# Side-chain replacements in an antibody Fv against adenosylmethionine decarboxylase

The target is adenosylmethionine decarboxylase: MRKVVGYHMVIELQGSPLFKSRAEDILDSLMEISKKAGLSIVGGLKHQFHPEGATAIVLLKESHISIHTWPEHDYAALDIFTCGKKSKEKSERVLELVKETFRPKHVEIHMSRTRGPSKNI

The starting Fv, numbered sequentially along each chain, is: VH: QVQLVQSGAEVKKPGASVKLSCKASGYDFTLNFLHWVRQAPGQSLEWLGWILPSLNFAQYSQKFQDRVTITRDTSARTSYMELSSLRSGDTAVYFCARENTGKGRRALDYWGKGTLVTVSS VL: DIQMTQSPDSLAVSLGERATINCKSSQSLYSDVLNKNLLAWYQQKPGQPPKVLIYWAYKRASGVPDRFSASGSGTDFTLTISSLQAADVAVYYCHQGDDYPYTFGQGTKVEIK

Modelled complex:
Amino acid sequence: MRKVVGYHMVIELQGSPLFKSRAEDILDSLMEISKKAGLSIVGGLKHQFHPEGATAIVLLKESHISIHTWPEHDYAALDIFTCGKKSKEKSERVLELVKETFRPKHVEIHMSRTRGPSKNI
Amino acid sequence: QVQLVQSGAEVKKPGASVKLSCKASGYDFTLNFLHWVRQAPGQSLEWLGWILPSLNFAQYSQKFQDRVTITRDTSARTSYMELSSLRSGDTAVYFCARENTGKGRRALDYWGKGTLVTVSS
Amino acid sequence: DIQMTQSPDSLAVSLGERATINCKSSQSLYSDVLNKNLLAWYQQKPGQPPKVLIYWAYKRASGVPDRFSASGSGTDFTLTISSLQAADVAVYYCHQGDDYPYTFGQGTKVEIK
Repeated sequence: MRKVVGYHMVIELQGSPLFKSRAEDILDSLMEISKKAGLSIVGGLKHQFHPEGATAIVLLKESHISIHTWPEHDYAALDIFTCGKKSKEKSERVLELVKETFRPKHVEIHMSRTRGPSKNI
Repeated sequence: QVQLVQSGAEVKKPGASVKLSCKASGYDFTLNFLHWVRQAPGQSLEWLGWILPSLNFAQYSQKFQDRVTITRDTSARTSYMELSSLRSGDTAVYFCARENTGKGRRALDYWGKGTLVTVSS
Repeated sequence: DIQMTQSPDSLAVSLGERATINCKSSQSLYSDVLNKNLLAWYQQKPGQPPKVLIYWAYKRASGVPDRFSASGSGTDFTLTISSLQAADVAVYYCHQGDDYPYTFGQGTKVEIK
């Protein structure tokens, strides 16, 4: 039986002009989303690609959230990993807020699962 | 409580520009879309665009894309809409309206009182 | 652009009687991402901004009386006022929030007969 320490979602987002947003603004938006979802922020990092595209990573007290935008492919990759009490609900809330902020036409959840150590190997 | 306070009426000549303001209070200005919508006398509502302050990104109606600019000042909780190359057909009441983001409603739940712009020679 | 067509353009209804307004979109308003029809209804009285009545094609906004109801999906939507009151005299607009540019119907004026 696996002990649950976290909840992890790997998500494809497609179809949004907002993927052209600047890395600084994307990071700030993810930090505000994290606060609204009840997560505690430690910090963040960003990288602006040229001519467009961005990476933003929010370090949470208990894990992380990251997004990578490829406007040229009309696509973004979203990774939500939360730990602790109500981690599933908080991760799902982050996804809801990201969907409302970025307004993708298509959302695909590649993986959503609990994370934790398995039996002794 | 949510309030949207708009700037006063404007009288302009054809070819001029107008810049209207909409000051928001009582909600999270950064994570909610703010729309600009106009209504010519006796006519229906016409969407001009929106801004998402957190991403500093505006989307415009293609009809107005060459003439309209929507901006924001986050510290002042204010959005601005500038319409250039004014013509008599631009005479209308210009509203700002909030979309409550985060529940997927896609509806404008709070509106300013509107600003009358009159374009006459 | 998604075209929104309302019918009728005007409607006269006796106090206490039912008023029905239809709205048709040129394409489906169903969002697979939100699992909702992205259709809203607004009421506008003279000299006032619009006021949201319904979102998701069926859900009443906070503070809207239960005599207002709405239904529909895809391309066909209906707003119903079950027992018309004097305060309901207004122009009613449908609105799609599915695809840019967001568009409104031409409006339906509701009056007391």

All structures and binding effects described here are inferred by computation rather than observed.

1. VH F33N + G104D alters CDR-H1 Phe33, which lies against target Arg103, and CDR-H3 Gly104, which has a backbone hydrogen bond to target Glu100. Versus the starting design, this variant is probably a much weaker binder. It has no reliable pose. Losing the ring beside arginine, or placing an acid near glutamate, could be responsible.

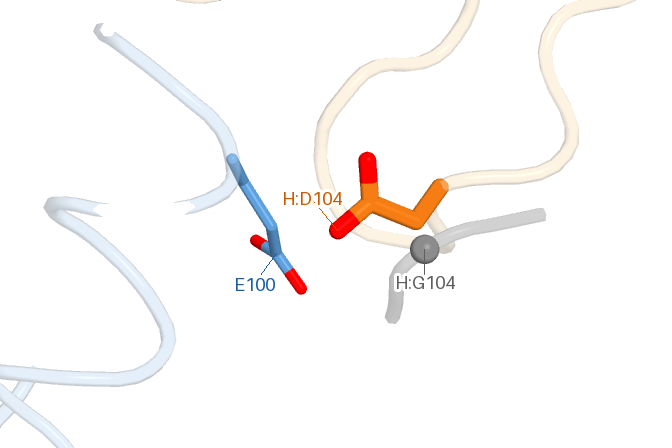
VH G104D beside target Glu100, with the old side chain gray, the new one orange and the target blue. The close-ups each come from a single predicted structure, whose polar contacts are dashed; some don't hold up in repeat predictions, and the text doesn't count them.

2. VH D28R + L52F changes CDR-H1 Asp28, near the like-charged target Glu32, and CDR-H2 Leu52, which contacts target Thr101. This form is predicted to grip the target far less tightly. Its placement is uncertain. Arginine should relieve the repulsion, so crowding by phenylalanine is the likelier suspect.

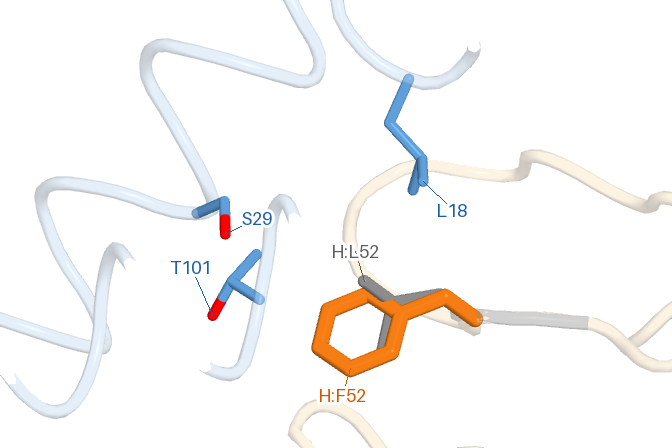
VH L52F with target Leu18, Ser29 and Thr101.

3. VH L52Y + G104Y puts tyrosines at the contacts with target Thr101 and Glu100. Introducing them is expected to lower binding sharply. No dependable complex emerges; either ring may be too large for its site.

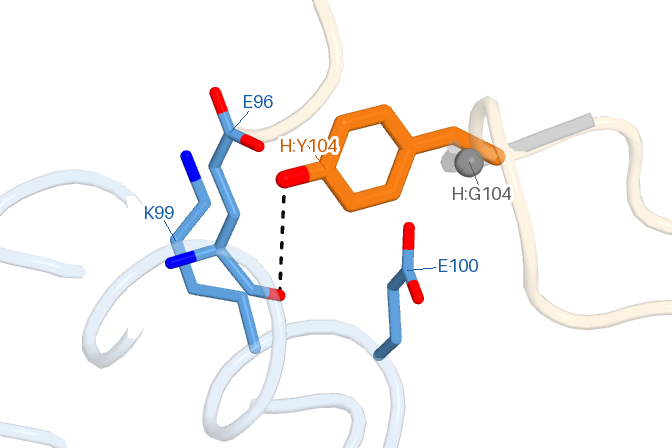
VH G104Y with target Glu96, Lys99 and Glu100.

4. VH F57Y + VL D98L alters CDR-H2 Phe57, resting on target Pro17 and Leu18, and CDR-L3 Asp98, which has a backbone hydrogen bond to target Lys105. The variant is probably about as good a binder as the starting design, which is retained. VH Tyr57 keeps both contacts, as suits a similar ring, while VL Leu98 makes no lasting contact. A new salt bridge from VH Arg106 to target Glu100 may compensate.

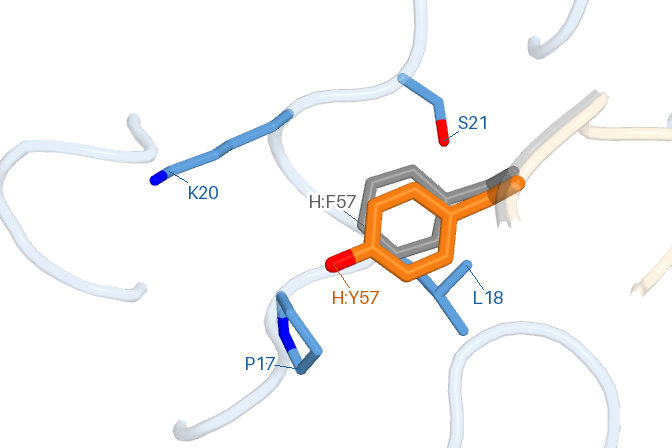
VH F57Y with target Pro17, Leu18, Lys20 and Ser21.

5. VH L55I + VL L34Y changes CDR-H2 Leu55, nestled among target Leu18, Ser21, Ile26, Ser29, Thr101 and Phe102, and CDR-L1 Leu34, which grazes target Glu100. This form is modelled to grip less tightly. Its pose is unresolved, but isoleucine branches nearer the backbone and may fit leucine's largely hydrophobic site poorly.

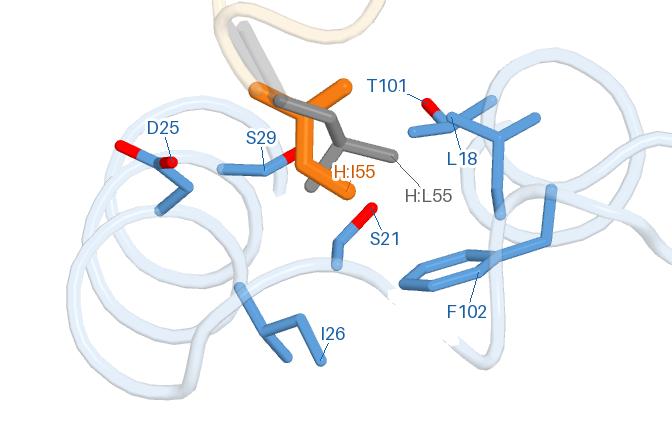
VH L55I among target Leu18, Ser21, Ile26, Thr101 and Phe102.

6. VH L55A + VL V33L shortens the same leucine and enlarges CDR-L1 Val33, which lies against Lys105 and Val107 on a target strand. Introducing the pair is predicted to lower binding greatly. The Fv cannot be placed reliably. Alanine would leave much of the leucine's site empty, although the VL replacement may contribute.

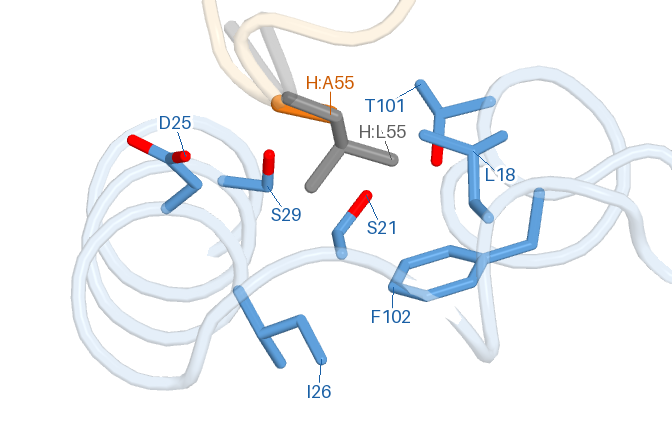
VH L55A among target Leu18, Ser21, Ile26, Thr101 and Phe102.

7. VH F33W + VL V33Q alters the ring against target Arg103 and the valine against target Lys105 and Val107. Versus the best design so far, the variant is probably much weaker. No convincing pose results. Tryptophan may be too bulky, and glutamine is a polar substitute for a hydrophobic contact.

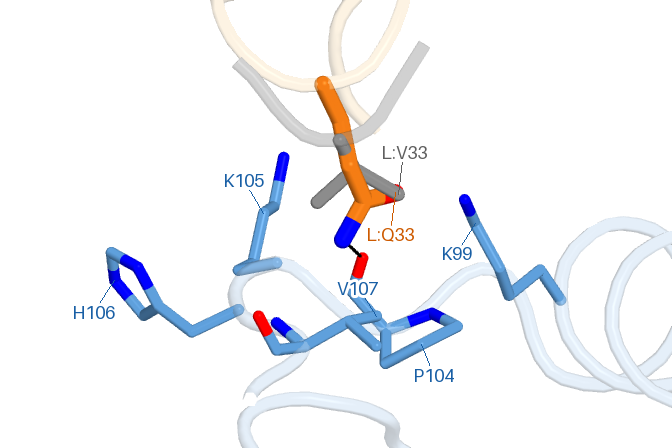
VL V33Q with target Lys99, Lys105, His106 and Val107.

8. VH L52H + N56K changes two CDR-H2 residues: the leucine against target Thr101 and an asparagine that only brushes target Asp25. This form is expected to grip about as tightly and is not carried forward. VH His52 retains its contact, perhaps because its ring is smaller than those of phenylalanine and tyrosine. VH Lys56 forms a salt bridge with target Asp25, without evident net benefit.

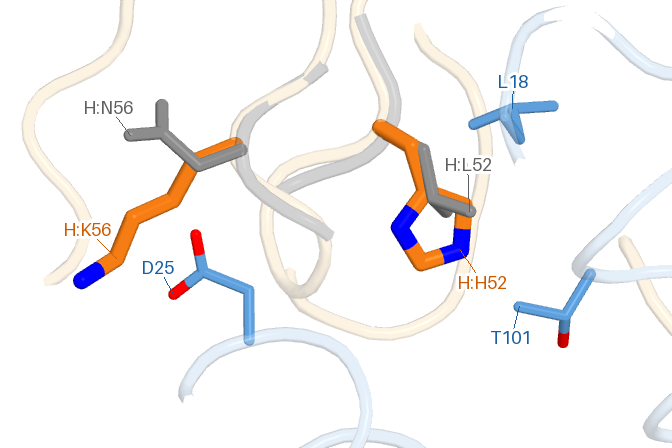
VH L52H + N56K with target Leu18, Asp25 and Thr101.

9. VH L31I + F33S alters CDR-H1 where Leu31 meets target Glu32 and Ile33 and Phe33 meets target Arg103. Introducing both is computed to lower binding substantially. The arrangement of the complex is uncertain. Serine, like asparagine, offers arginine no flat surface, which may matter more than the leucine's change of shape.

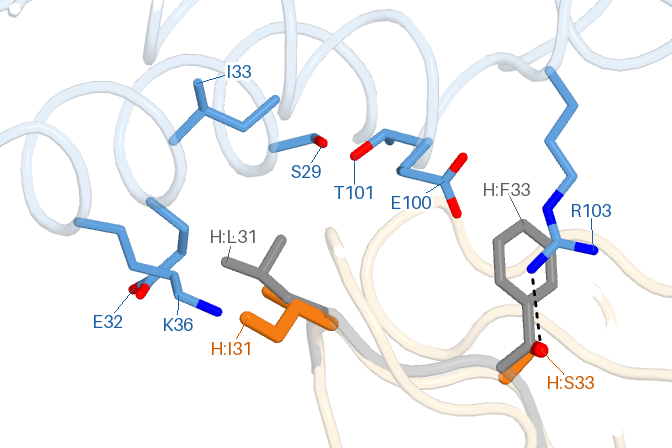
VH L31I + F33S with target Glu32, Ile33 and Arg103.

10. VH F33Y + K103T adds a hydroxyl to the ring against target Arg103 and replaces a CDR-H3 lysine that skims target Glu100. The variant is probably an equally good binder, and the starting design stays. VH Tyr33 keeps its contact and hydrogen-bonds to the backbone of target Thr101, suggesting that a six-membered ring fits here. VH Thr103 makes no stable contact, and target Glu100 trades its bond with VH Gly104 for a salt bridge with VH Arg106.

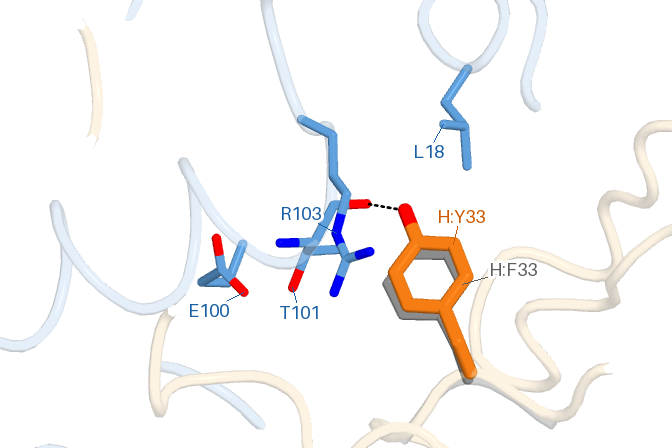
VH F33Y with target Leu18, Thr101 and Arg103.

11. VH T101I + G104R changes two CDR-H3 residues that meet target Glu100, through packing and a backbone hydrogen bond respectively. This form is predicted to grip far less tightly, and it lacks a trustworthy pose. Acidic, aromatic and basic replacements of VH Gly104 have all accompanied large losses, so the loop may need glycine's small size or flexibility.

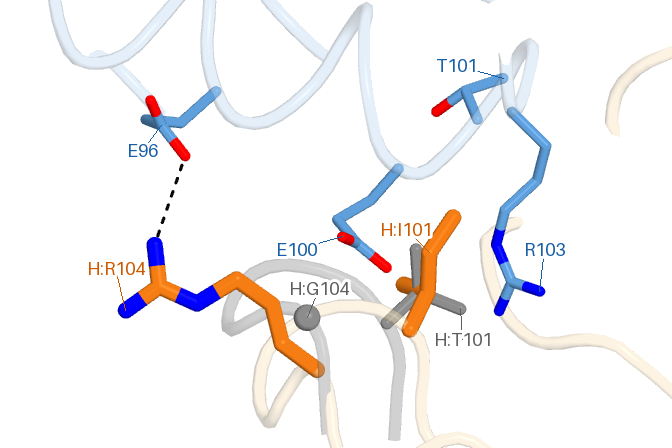
VH T101I + G104R with target Glu96, Glu100, Thr101 and Arg103.

12. VH G102Y + R106W replaces CDR-H3 Gly102, which has a backbone hydrogen bond to target Arg93, and Arg106, which lies against target Arg103 despite their like charges. Introducing these aromatics is expected to lower binding. VH Tyr102 only grazes target Glu100, VH Trp106 scarcely reaches target Arg103, and the backbone bonds of both CDR-H3 glycines disappear. These losses apparently outweigh gains elsewhere, including a salt bridge from VH Asp28 to target Lys36.

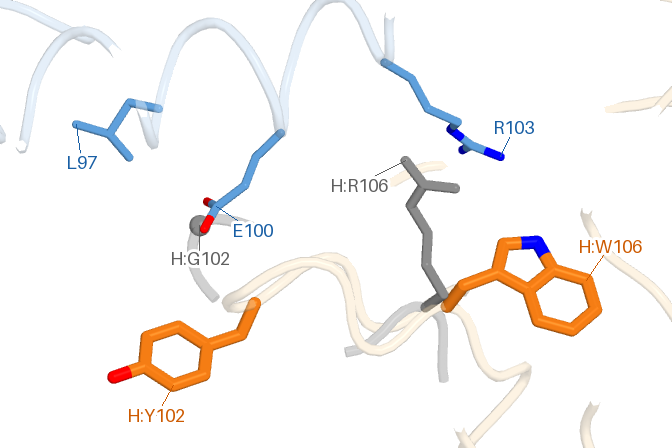
VH G102Y + R106W with target Leu97, Glu100 and Arg103.

13. VH L55K + VL V33D puts charges in place of the leucine beside target Ile26 and Phe102 and the valine beside target Val107. Versus the best design so far, the variant is probably much weaker. Its position cannot be established, but burying either charge against hydrophobic groups would be costly.

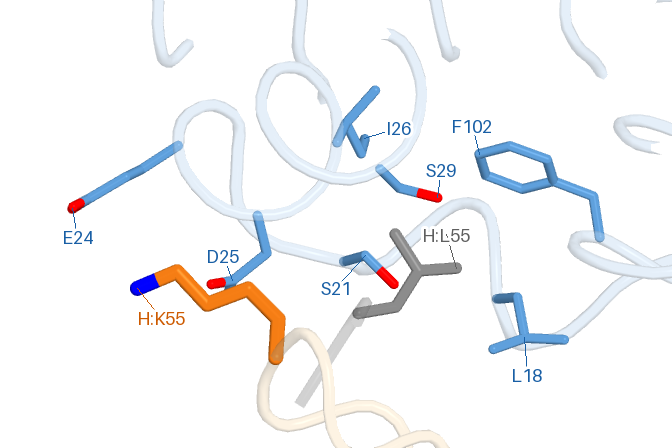
VH L55K, laid onto the earlier design's pose, with target Leu18, Asp25, Ile26 and Phe102.

14. VH F33M + G102K alters the ring against target Arg103 and the glycine bonded to target Arg93. This form is modelled to grip far less tightly. No clear binding mode appears. Flexible methionine may be a poor substitute for the ring, and lysine could be repelled by target Arg93.

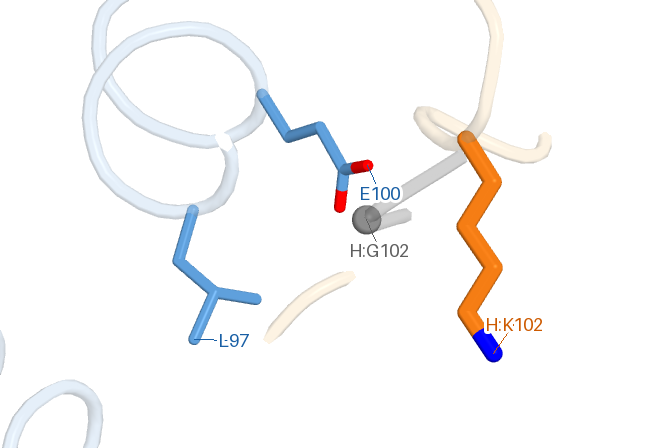
VH G102K with target Leu97 and Glu100.

15. VH F57V + G102E changes the phenylalanine on target Pro17 and Leu18 and the same glycine. Introducing them is predicted to raise binding greatly, and this becomes the best design so far. VH Val57 contacts target Leu18, Lys20 and Ser21. VH Phe33 and Leu52 now also reach target Leu18, VH Trp50 reaches target Pro17, and VH Asp28 no longer sits close to target Glu32. The smaller valine may let the Fv settle around this helix. VH Glu102 only brushes target Glu100, so its contacts explain little.

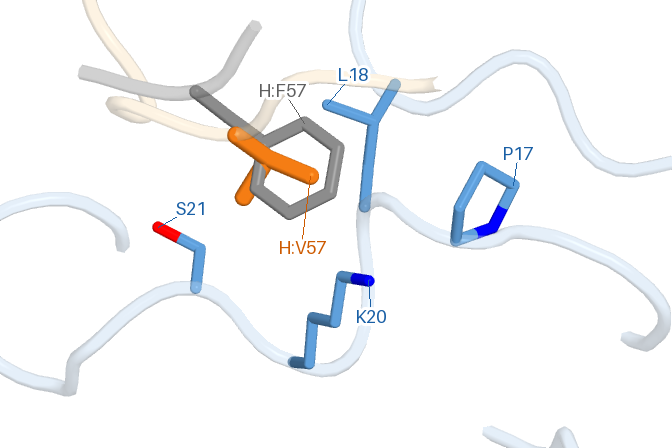
VH F57V with target Pro17, Leu18, Lys20 and Ser21.

16. VH V57F + VL K59N, made on that design, restores the ring where valine meets target Leu18, Lys20 and Ser21 and replaces a CDR-L2 lysine with no regular target contact. The variant is probably a much weaker binder and is set aside. VH Phe57 returns to target Pro17 and Leu18, the added contacts of VH Phe33, Trp50 and Leu52 vanish, and VH Asp28 again approaches target Glu32. Since VH Glu102 remains and VL Asn59 makes no steady contact, valine likely accounts for most of the preceding gain.

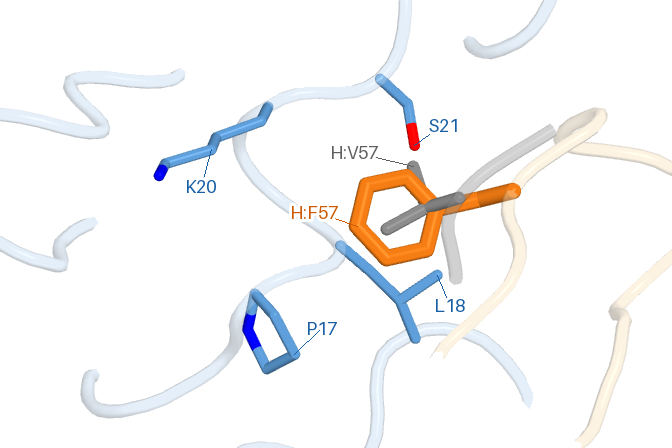
VH V57F with target Pro17, Leu18, Lys20 and Ser21.

17. VH L31F + T101I, added to VH F57V + G102E, changes the leucine against target Glu32 and a threonine that now only skims target Glu100. This form is expected to grip more tightly and is kept. VH Phe31 stays against target Glu32, VH Ile101 packs against target Glu100 and Thr101, and VL Val33 gains a backbone hydrogen bond to target Lys99. Larger nonpolar side chains may cover these helices better, though their shares cannot be separated. The loss in variant 11 therefore more likely came from VH G104R.

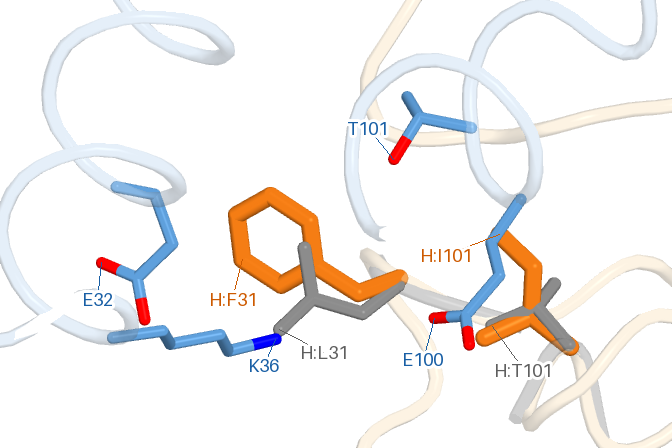
VH L31F + T101I with target Glu32, Lys36, Glu100 and Thr101.

The best design overall carries VH L31F + F57V + T101I + G102E and is predicted, with a confidently modelled interface, to bind far more strongly than the starting Fv: VH: QVQLVQSGAEVKKPGASVKLSCKASGYDFTFNFLHWVRQAPGQSLEWLGWILPSLNVAQYSQKFQDRVTITRDTSARTSYMELSSLRSGDTAVYFCARENIEKGRRALDYWGKGTLVTVSS VL: DIQMTQSPDSLAVSLGERATINCKSSQSLYSDVLNKNLLAWYQQKPGQPPKVLIYWAYKRASGVPDRFSASGSGTDFTLTISSLQAADVAVYYCHQGDDYPYTFGQGTKVEIK

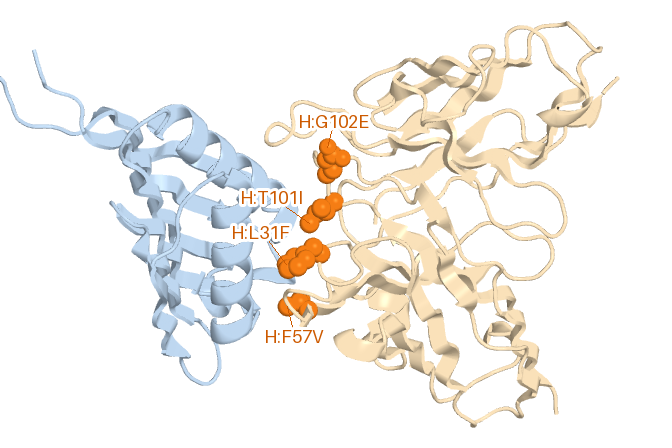
The final complex, with the target pale blue, the binder pale orange and the side chains that differ from the start as orange spheres.

The predictions favor a hydrophobic cluster around target Pro17 and Leu18, formed by VH Phe33, Trp50, Leu52, Leu55 and Val57. In VH, the clearest preference is for compact valine over phenylalanine at 57. Leucine appears to suit 55, where it also reaches target Ile26 and Phe102, and phenylalanine or tyrosine suits 33, against target Arg103. That arginine also forms a salt bridge with VH Glu99 and a hydrogen bond with VL Tyr102. Phenylalanine at VH 31 and isoleucine at VH 101 are favored together, while VL Val33 and Asp98 meet the target's strand at Lys105 to Val107.

The predictions argue against replacing VH Gly104, VH Leu55 or VL Val33, against six-membered rings at VH 52, and against nonaromatic residues or tryptophan at VH 33, although each caution rests on paired replacements. Added salt bridges bring no clear predicted gain; close nonpolar fit appears to matter more for this target.